# Meeting a Lysine-Rich, Greasy Surface: Notes on a Nanobody Interface

Some protein surfaces ask two things of a binder at once. The site studied here has positively charged lysines beside greasy and aromatic side chains, with exposed backbone running between them. A binder must offer negative charge to the lysines without burying it against grease, offer grease without losing the polar contacts, and keep its loops in a shape that allows both. The target is a nucleotidyltransferase domain-containing protein from Chitinophagaceae, and the binder is a nanobody, a single antibody domain that makes contact mainly through three loops, CDR1, CDR2 and CDR3.

Target sequence: MTTQQTQILSQIKQSILAIDNNADVLLFGSRARGDFKEDSDWDILVLTENLVDNNLKRNISDNLFYLELDNAIAISTVIVNKKNWADNFKGYPLFFEVKKDGFYI

Starting nanobody: QVQLVESGGGLVQAGGSLRLSCAASGFTVSRHNMYWYRQAPGKEREWVAAIFIITGDTEYADSVKGRFTISRDNAKNTVYLQMNSLKPEDTAVYYCYVRGLGEYWGQGTQVTVSA

This is the structural model for those sequences.
Amino acid sequence: MTTQQTQILSQIKQSILAIDNNADVLLFGSRARGDFKEDSDWDILVLTENLVDNNLKRNISDNLFYLELDNAIAISTVIVNKKNWADNFKGYPLFFEVKKDGFYI
Amino acid sequence: QVQLVESGGGLVQAGGSLRLSCAASGFTVSRHNMYWYRQAPGKEREWVAAIFIITGDTEYADSVKGRFTISRDNAKNTVYLQMNSLKPEDTAVYYCYVRGLGEYWGQGTQVTVSA
Repeated sequence: MTTQQTQILSQIKQSILAIDNNADVLLFGSRARGDFKEDSDWDILVLTENLVDNNLKRNISDNLFYLELDNAIAISTVIVNKKNWADNFKGYPLFFEVKKDGFYI
Repeated sequence: QVQLVESGGGLVQAGGSLRLSCAASGFTVSRHNMYWYRQAPGKEREWVAAIFIITGDTEYADSVKGRFTISRDNAKNTVYLQMNSLKPEDTAVYYCYVRGLGEYWGQGTQVTVSA
């Protein structure tokens, strides 16, 4: 893990927590596995205690957009309620991918 | 810097037990899936056990199920592999492994199981 990569992850986490301070934030996908390319997305899962509505999605997306511009990166987010994730996502490909490859940032 | 340091290997008779430790630094074991692999002489490295942080589940290779247990101590930032009912075919170098913006391996610890 490089210093630059660690700094990007810290910025992503802080941008999300500024909107949703109790969220769990995970990296998954190729960057979490270590088989990424320079132009690979930063695949982010946000597990929120709140209802997932359009305001939450937009506020997180807006904060992350500034990071995308500043760092010339692409951030792909999936936002899911914590209970919904635990109760209803176990059998979906996303759950298995995050279980296998994901880690908390 | 991510660093993994394995210890606890040695010579043991068949049927015996060993506990391996993997001391981690540069990251927090409670945030990452952790894995044990092994490599016997002349063979490819093979997966042995995993502990998954999102579900708390543990998984094992068929050859070690019921005999090996992976666990962690978050306060010590350490992962363990308890190996019971050891067999000569368990003889290998055992490696701790983590992924997170790259792949990281320990240097390994030798386990030798005599008949």

Residues are numbered sequentially along each chain, not by an antibody scheme. None of these nanobodies has been made or tested in a laboratory; the structures and the effects on binding are all computed.

In the starting model, CDR2 covers the target's Lys99. Phe52 and Thr55 lie against it, while Asp57 and Glu59 form salt bridges with it. Beside them, Ile54 reaches the target's Leu26, Val98 and Tyr104. In CDR1, Arg31 and Ile53 of neighboring CDR2 both meet the target's Tyr104, His32 touches Phe103, and the side chains of Asn33 and Tyr35 hydrogen-bond to the backbone around Lys99 and Lys100. In CDR3, Arg99 pairs with the target's Asp101, and Leu101 rests on Met1 and Phe103.

Each round changes one or two residues of the template, the best design so far. A change is carried forward only if the result outranks that template.

## Round 1: phenylalanine in place of Arg31

Phenylalanine in place of Arg31, in CDR1, is predicted to be neutral, so the starting design stayed the template. Arg31 had packed against the target's Tyr104 and shared a backbone-to-backbone hydrogen bond with it, while sitting near the like-charged Lys13. Phe31 kept both Tyr104 contacts and removed the charge. The likely reason for so little change is that the contacts that matter here do not need arginine's charge.

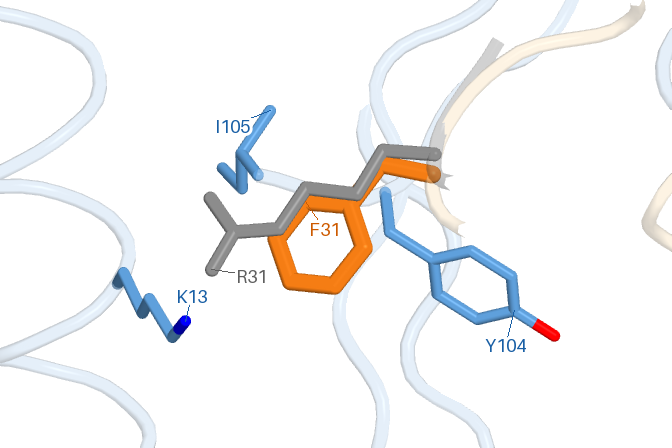
Phenylalanine in place of the binder's Arg31, near the target's Lys13, Tyr104 and Ile105; the old side chain is gray, the new one orange and the target blue. Dashes in these pictures mark polar contacts in a single prediction; the text goes by what most predictions agree on, which may be fewer bonds.

## Round 2: phenylalanine in place of Arg31, glutamate in place of Gly102

This round repeated the Phe31 change and added glutamate in place of Gly102, in CDR3. The pair is predicted to be strongly deleterious, and the template did not change. The model could not settle on a reliable placement for the variant, so it has no contacts to read. Gly102 had made no steady contact with the target. Since Phe31 alone was neutral, the trouble arose when glutamate joined it; perhaps this loop, in this template, had no good place for a larger, charged side chain.

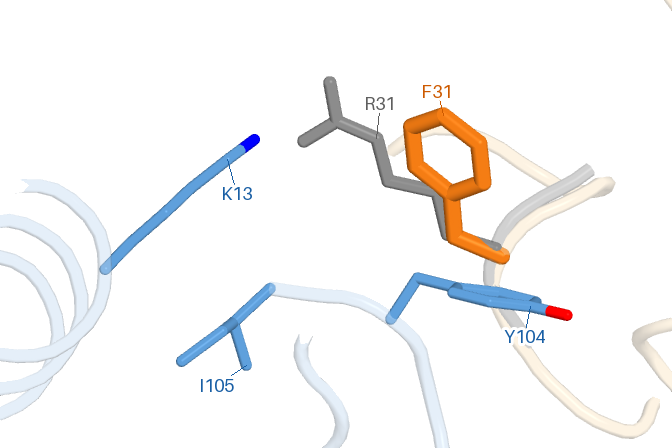
Phenylalanine in place of the binder's Arg31, with the variant laid onto the earlier design's pose, near the target's Lys13, Tyr104 and Ile105.

## Round 3: serine in place of Ile53, tyrosine in place of Leu101

Serine in place of Ile53, in CDR2, and tyrosine in place of Leu101, in CDR3, are together expected to be tolerated, with no real gain or loss. The starting design remained the template. Ser53 kept only a slight touch on the target's Tyr104, where isoleucine had packed. Tyr101 spread further than leucine had, reaching Thr6, Leu9 and Ile105 as well as Met1 and Phe103. Elsewhere, Arg31 lost its backbone hydrogen bond to Tyr104. Contacts gained and lost may roughly cancel, but the pair cannot show what each change did.

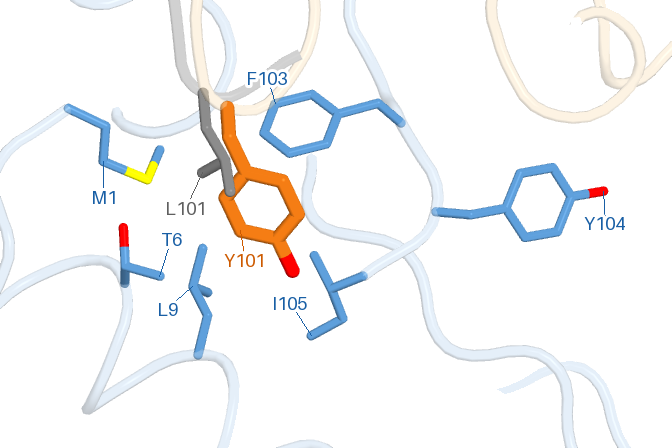
Tyrosine in place of the binder's Leu101, with the old binder laid onto the new pose, near the target's Met1, Thr6, Leu9, Phe103, Tyr104 and Ile105.

## Round 4: leucine in place of Ile53, phenylalanine in place of Glu59

Leucine in place of Ile53 and phenylalanine in place of Glu59, both in CDR2, are predicted to be highly damaging as a pair. The template stood. Glu59 had formed a salt bridge with the target's Lys99, and phenylalanine has no charge with which to replace it. That is a plausible cause, though Leu53 changed at the same time and the variant had no dependable modelled pose.

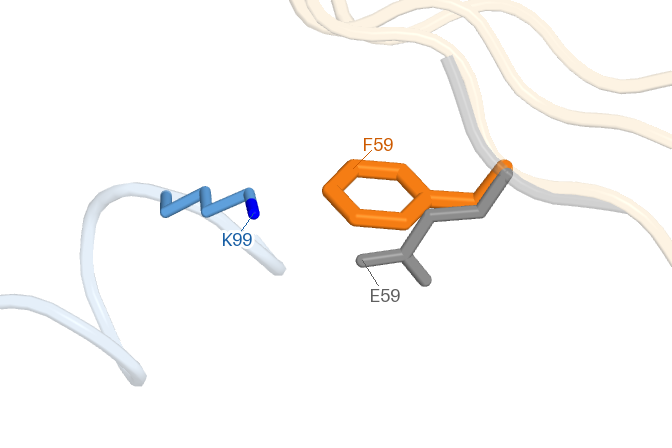
Phenylalanine in place of the binder's Glu59, with the variant laid onto the earlier design's pose, near the target's Lys99.

## Round 5: phenylalanine in place of Arg31, alanine in place of Ile53

Phenylalanine in place of Arg31, now joined by alanine in place of Ile53, is superior by the score, and this design became the new template. Phe31 again held the target's Tyr104 through packing and the backbone hydrogen bond. Ala53, though much smaller than isoleucine, still packed on Tyr104. The binder's own Tyr104 lost its hydrogen bond to the backbone of Met1. Phe31 alone had been neutral, so the gain came with alanine in its company. The contacts do not explain it; a smaller side chain may simply fit more easily.

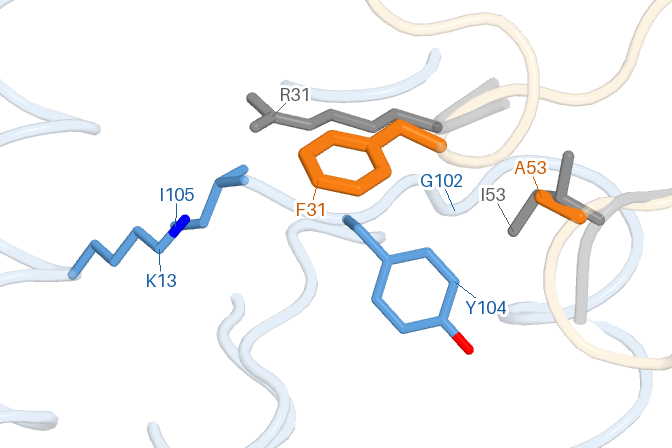
Phenylalanine in place of the binder's Arg31 and alanine in place of its Ile53, near the target's Lys13, Gly102, Tyr104 and Ile105.

## Round 6: tyrosine in place of Phe52

Tyrosine in place of Phe52, in CDR2, is predicted to be beneficial, and it was carried into the template. Phe52 had packed on the target's Lys99. Tyr52 kept that contact and added a hydrogen bond to Lys100. The two side chains differ only by a hydroxyl group, so the new polar contact is the likeliest source of the predicted gain: the ring still covers one lysine while the hydroxyl engages the next.

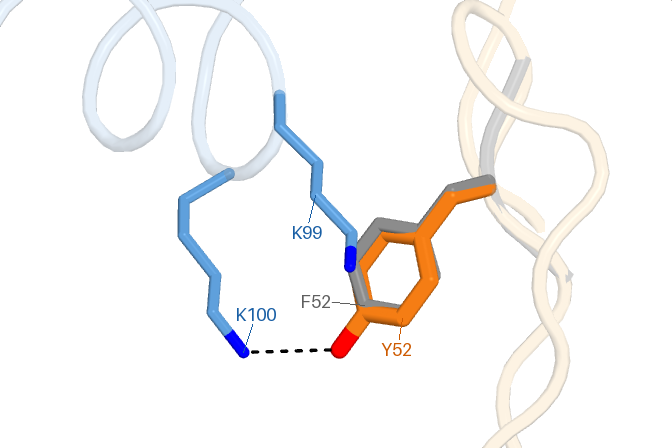
Tyrosine in place of the binder's Phe52, near the target's Lys99 and Lys100.

## Round 7: tryptophan in place of Arg99

Tryptophan in place of Arg99, in CDR3, is expected to hurt badly, and the template was kept. In that template, Arg99 formed a salt bridge with the target's Asp101, and its side chain hydrogen-bonded to the backbone of Lys100. Tryptophan is large and uncharged, so it cannot replace the salt bridge, which probably accounts for much of the loss. The model gave it no trustworthy position.

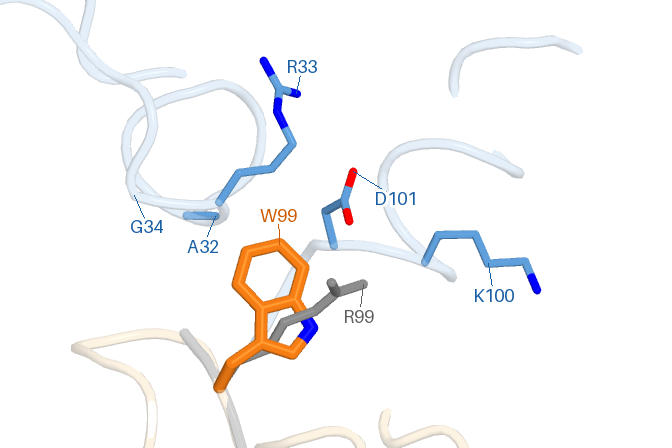
Tryptophan in place of the binder's Arg99, with the variant laid onto the earlier design's pose, near the target's Ala32, Arg33, Gly34, Lys100 and Asp101.

## Round 8: lysine in place of Tyr52, aspartate in place of Gly102

Lysine in place of Tyr52 and aspartate in place of Gly102 are together far inferior by the score, so neither was kept. Tyr52 had packed on the target's Lys99 and hydrogen-bonded to Lys100. Lysine gives up the aromatic ring and brings a positive charge towards two others, a likely handicap. Gly102 had no steady partner on the target, and aspartate's share of the damage cannot be separated out.

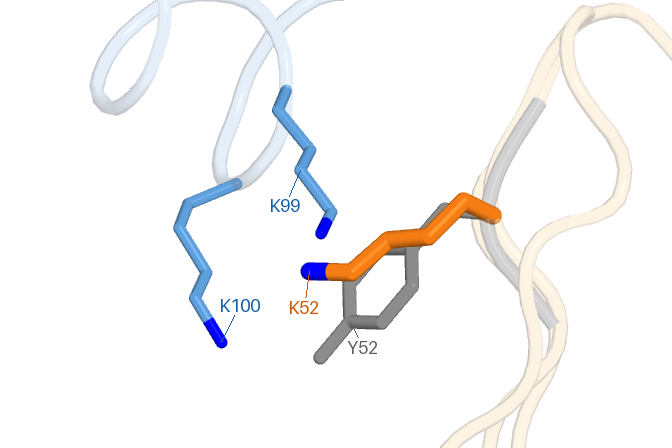
Lysine in place of the binder's Tyr52, with the variant laid onto the earlier design's pose, near the target's Lys99 and Lys100.

## Round 9: valine in place of Ile54, leucine in place of Gly100

Valine in place of Ile54, in CDR2, and leucine in place of Gly100, in CDR3, are predicted to be deleterious as a pair, though this variant still had a readable pose. The template was unchanged. Ile54 had packed on the target's Leu26, Val98 and Tyr104, whereas Val54 kept only Tyr104. Leu100 packed on Met1, where glycine had made only faint contacts. The shorter valine probably fills the greasy patch less well, and the contact at Met1 did not make up the difference.

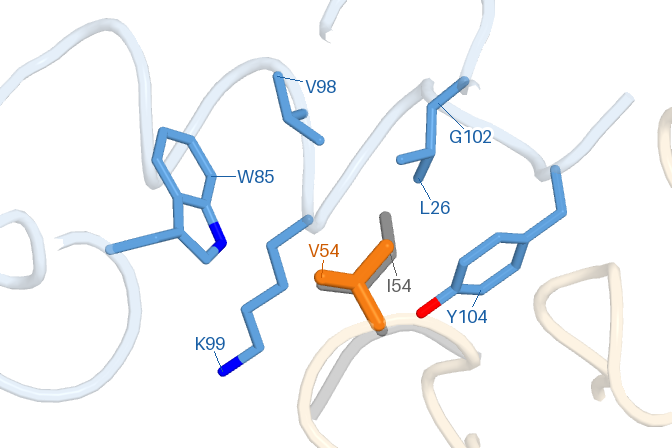
Valine in place of the binder's Ile54, near the target's Leu26, Trp85, Val98, Lys99, Gly102 and Tyr104.

## Round 10: phenylalanine in place of Tyr35, isoleucine in place of Ala53

Phenylalanine in place of Tyr35, in CDR1, and isoleucine in place of Ala53 are jointly expected to hurt, and the template held its place. Tyr35 had only a light contact with the target's Lys100, and Phe35 had none that lasted. Ile53 packed on Tyr104 more fully than alanine did, yet the design ranked lower. Arg99 also lost its hydrogen bond to the backbone of Lys100, which may have contributed. More packing at position 53 did not rescue the pair.

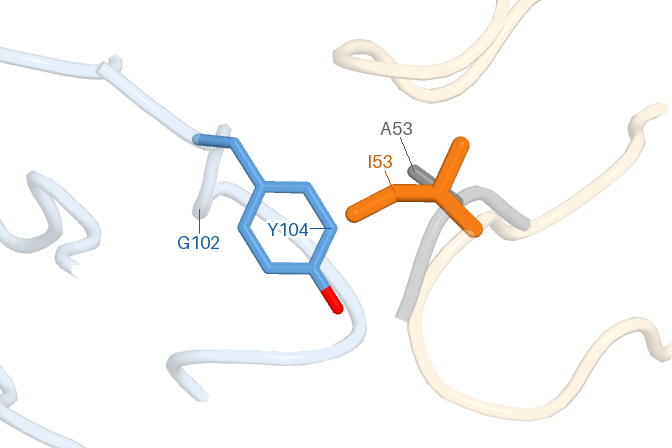
Isoleucine in place of the binder's Ala53, near the target's Gly102 and Tyr104.

## Round 11: tyrosine in place of His32, glutamate in place of Gly102

Tyrosine in place of His32, in CDR1, and glutamate in place of Gly102 are predicted to be advantageous together, and both entered the template. Tyr32 packed on the target's Phe103, as His32 had. Glu102 packed on Thr2 and hydrogen-bonded to it, where glycine had offered nothing steady. Arg99 exchanged its salt bridge with Asp101 for hydrogen bonds to the backbone of Ala32 and Asp101. The new polar contact at Thr2 is a reasonable explanation, but the pair does not isolate it. Glutamate had accompanied a large loss in an earlier template, so its effect seems to depend on its surroundings.

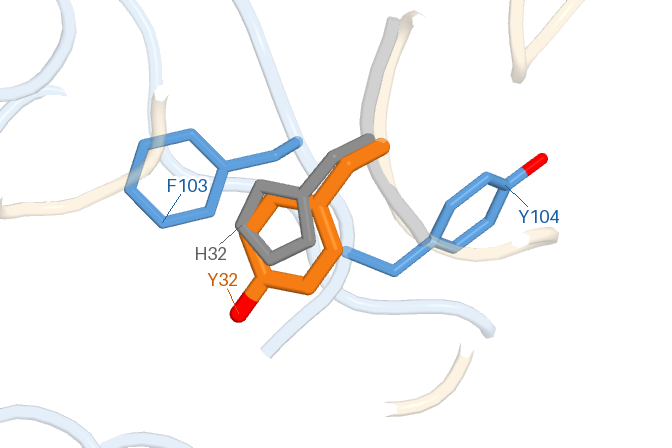
Tyrosine in place of the binder's His32, near the target's Phe103 and Tyr104.

## Round 12: arginine in place of Tyr52

Arginine in place of Tyr52 is predicted to be severely damaging, and the template stayed put. Tyr52 now packed on both Lys99 and Lys100 of the target and hydrogen-bonded to Lys100. This time the change was made alone, so the loss belongs to it. Arginine lacks the aromatic ring and adds positive charge beside two lysines, and either could explain the result.

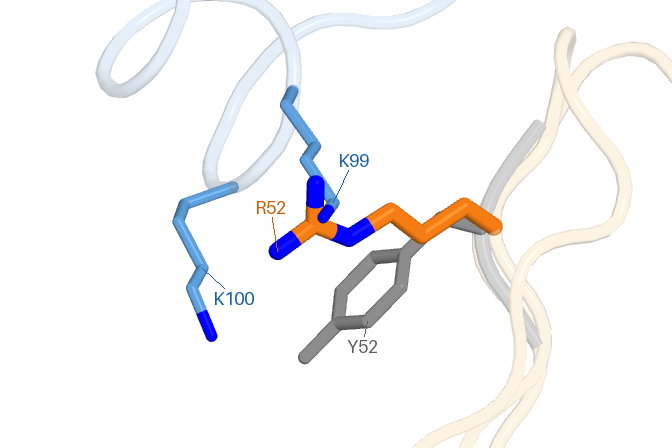
Arginine in place of the binder's Tyr52, with the variant laid onto the earlier design's pose, near the target's Lys99 and Lys100.

## Round 13: arginine in place of Ile54, asparagine in place of Gly100

Arginine in place of Ile54 and asparagine in place of Gly100 are far inferior by the score, and the template was retained. Ile54 had rested on the target's Leu26, Val98 and Tyr104. A charged side chain is poorly suited to such greasy company, which is the likelier problem. Gly100 had only brushed Ala32 and Phe103, and asparagine's part remains unknown.

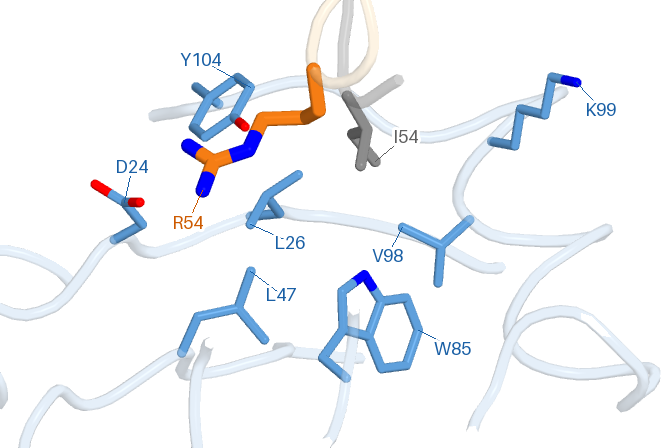
Arginine in place of the binder's Ile54, with the variant laid onto the earlier design's pose, near the target's Asp24, Leu26, Leu47, Trp85, Val98, Lys99 and Tyr104.

## Round 14: tryptophan in place of Arg99, leucine in place of Glu102

Tryptophan in place of Arg99 and leucine in place of Glu102 are predicted to be strongly deleterious together, leaving the template as it was. Arg99 had hydrogen-bonded to the backbone of the target's Ala32 and Asp101, and Glu102 to Thr2. Leucine cannot form that side-chain hydrogen bond, and tryptophan had already failed alone at position 99 in an earlier template. Both losses may count.

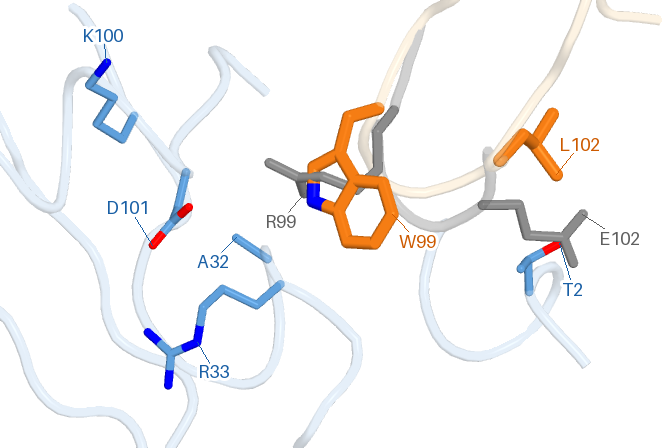
Tryptophan in place of the binder's Arg99 and leucine in place of its Glu102, with the variant laid onto the earlier design's pose, near the target's Thr2, Ala32, Arg33, Lys100 and Asp101.

## Round 15: lysine in place of Ile54, glutamate in place of Asp57

Lysine in place of Ile54 and glutamate in place of Asp57, both in CDR2, are expected to hurt a great deal, and neither was adopted. Asp57 had packed on the target's Lys99 and formed a salt bridge with it. Glutamate keeps the negative charge, so the more suspect change is lysine, which puts a positive charge against Leu26, Val98 and Tyr104. Still, glutamate is longer than aspartate and cannot be cleared.

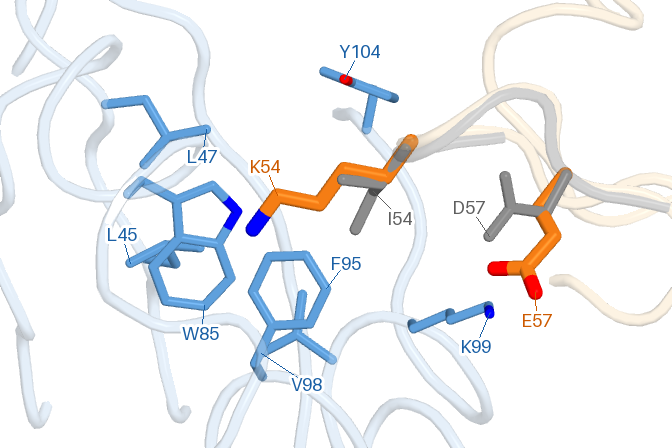
Lysine in place of the binder's Ile54 and glutamate in place of its Asp57, with the variant laid onto the earlier design's pose, near the target's Leu45, Leu47, Trp85, Phe95, Val98, Lys99 and Tyr104.

## Round 16: asparagine in place of Phe31

Asparagine in place of Phe31 is predicted to be tolerated, with the score essentially unmoved, so phenylalanine stayed in the template. Asn31 kept both the packing on the target's Tyr104 and the backbone-to-backbone hydrogen bond. Arginine, phenylalanine and asparagine can all make these contacts, which suggests that the side chain's character matters little here.

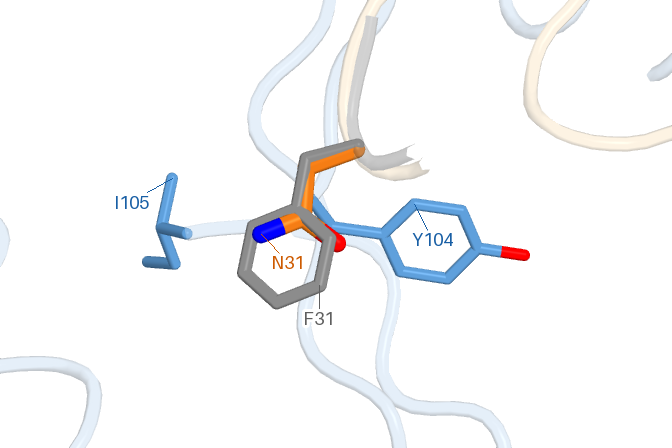
Asparagine in place of the binder's Phe31, near the target's Tyr104 and Ile105.

## Round 17: leucine in place of Asp57, phenylalanine in place of Gly100

Leucine in place of Asp57 and phenylalanine in place of Gly100 are predicted to be very damaging as a pair, and the template was not replaced. Leucine has no charge to maintain Asp57's salt bridge with the target's Lys99, a probable cost. Phenylalanine is also far bulkier than glycine in CDR3, and the two effects cannot be told apart.

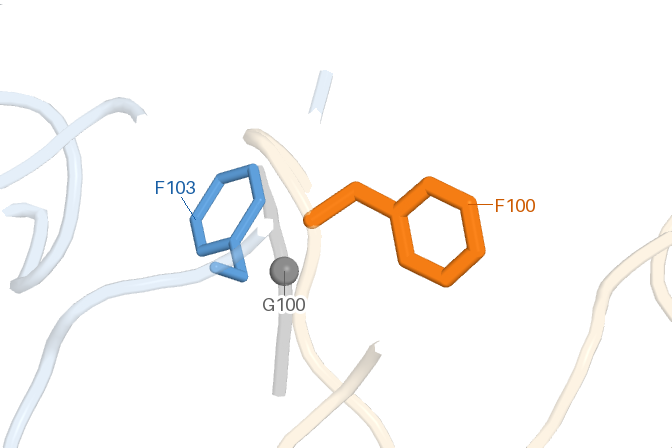
Phenylalanine in place of the binder's Gly100, near the target's Phe103.

## Round 18: aspartate in place of Tyr52, tyrosine in place of Arg99

Aspartate in place of Tyr52 and tyrosine in place of Arg99 are together much inferior by the score, and the template carried on unaltered. Aspartate's negative charge might seem welcome beside the target's Lys99 and Lys100, but it lacks the ring that packed on both. Tyrosine, in turn, lacks the positive charge of Arg99, which had held the backbone of Ala32 and Asp101. Either loss could be responsible.

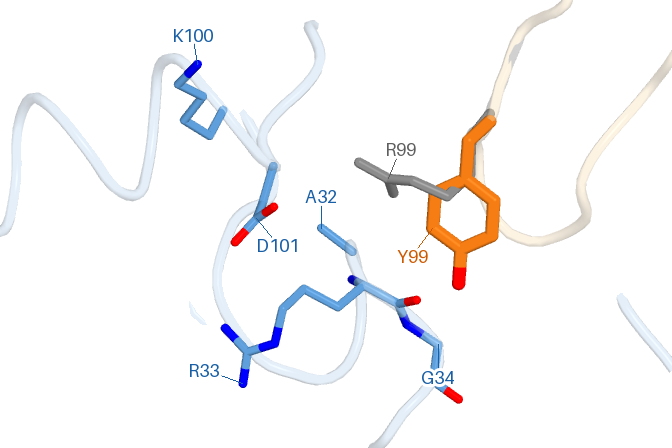
Tyrosine in place of the binder's Arg99, with the variant laid onto the earlier design's pose, near the target's Ala32, Arg33, Gly34, Lys100 and Asp101.

## Round 19: glutamine in place of Val29

Glutamine in place of Val29, in CDR1, is predicted to be severely deleterious, and the template kept valine. Val29 had no steady contact with the target, so the interface does not explain the loss. One possibility is that greasy valine helps to support the loop from within the nanobody, a role that polar glutamine would fill poorly.

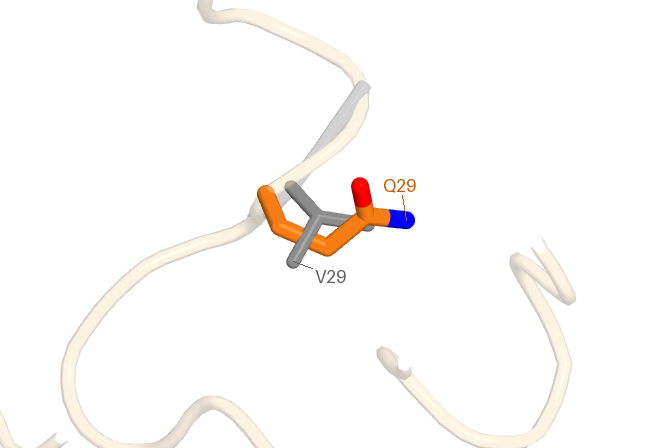
Glutamine in place of the binder's Val29, with the variant laid onto the earlier design's pose; no target residue is close enough to be drawn.

## The best design

The best design is the template set in Round 11. It differs from the start by Phe31, Tyr32, Tyr52, Ala53 and Glu102, and it is predicted to be far superior to the starting nanobody, with a confidently modelled interface.

Best nanobody: QVQLVESGGGLVQAGGSLRLSCAASGFTVSFYNMYWYRQAPGKEREWVAAIYAITGDTEYADSVKGRFTISRDNAKNTVYLQMNSLKPEDTAVYYCYVRGLEEYWGQGTQVTVSA

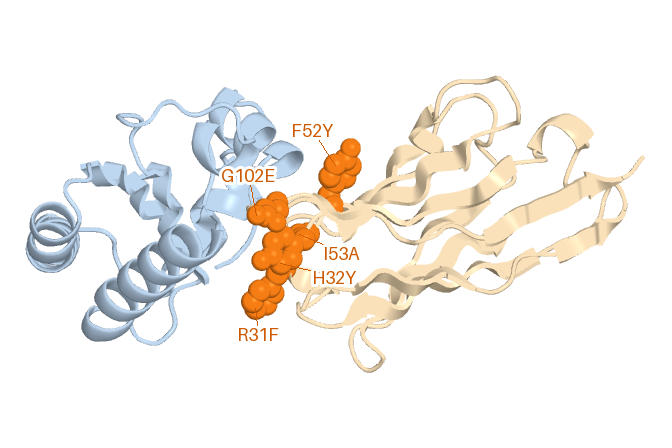
The whole final complex, with the target pale blue, the binder pale orange and the side chains that differ from the start shown as orange spheres.

## What this target wants from a binder

The predictions favor a CDR2 that treats the target's Lys99 and Lys100 as surfaces to cover as well as charges to pair. Position 52 wants an aromatic ring, and tyrosine outranked phenylalanine. Arginine failed there alone, and lysine and aspartate failed in pairs. Acidic residues at 57 and 59 suit the lysines; the variants that removed either charge lost heavily, though always alongside another change.

Position 54 wants a greasy side chain that fills the patch formed by Leu26, Val98 and Tyr104. Isoleucine served best, the pair containing valine was worse, and the pairs containing arginine or lysine were far worse. Next to it, position 53 seems to favor small alanine over isoleucine, though the evidence is partly shared with other changes.

In CDR3, keep arginine at 99, where it reaches Asp101 and nearby backbone; tryptophan failed there even alone. A greasy or aromatic residue suits 101, since leucine works and tyrosine was tolerated in a pair. Glycine at 100 is the cautious choice, because every pair that replaced it lost. Glutamate at 102 can engage Thr2, but its value depended on the template.

In CDR1, position 31 is permissive, while an aromatic residue at 32 can pack on Phe103. Asn33, never varied, holds the backbone of Lys99 and Lys100 and is sensibly left alone. Val29 carries a broader lesson: a residue that never touches the target can still be one to protect.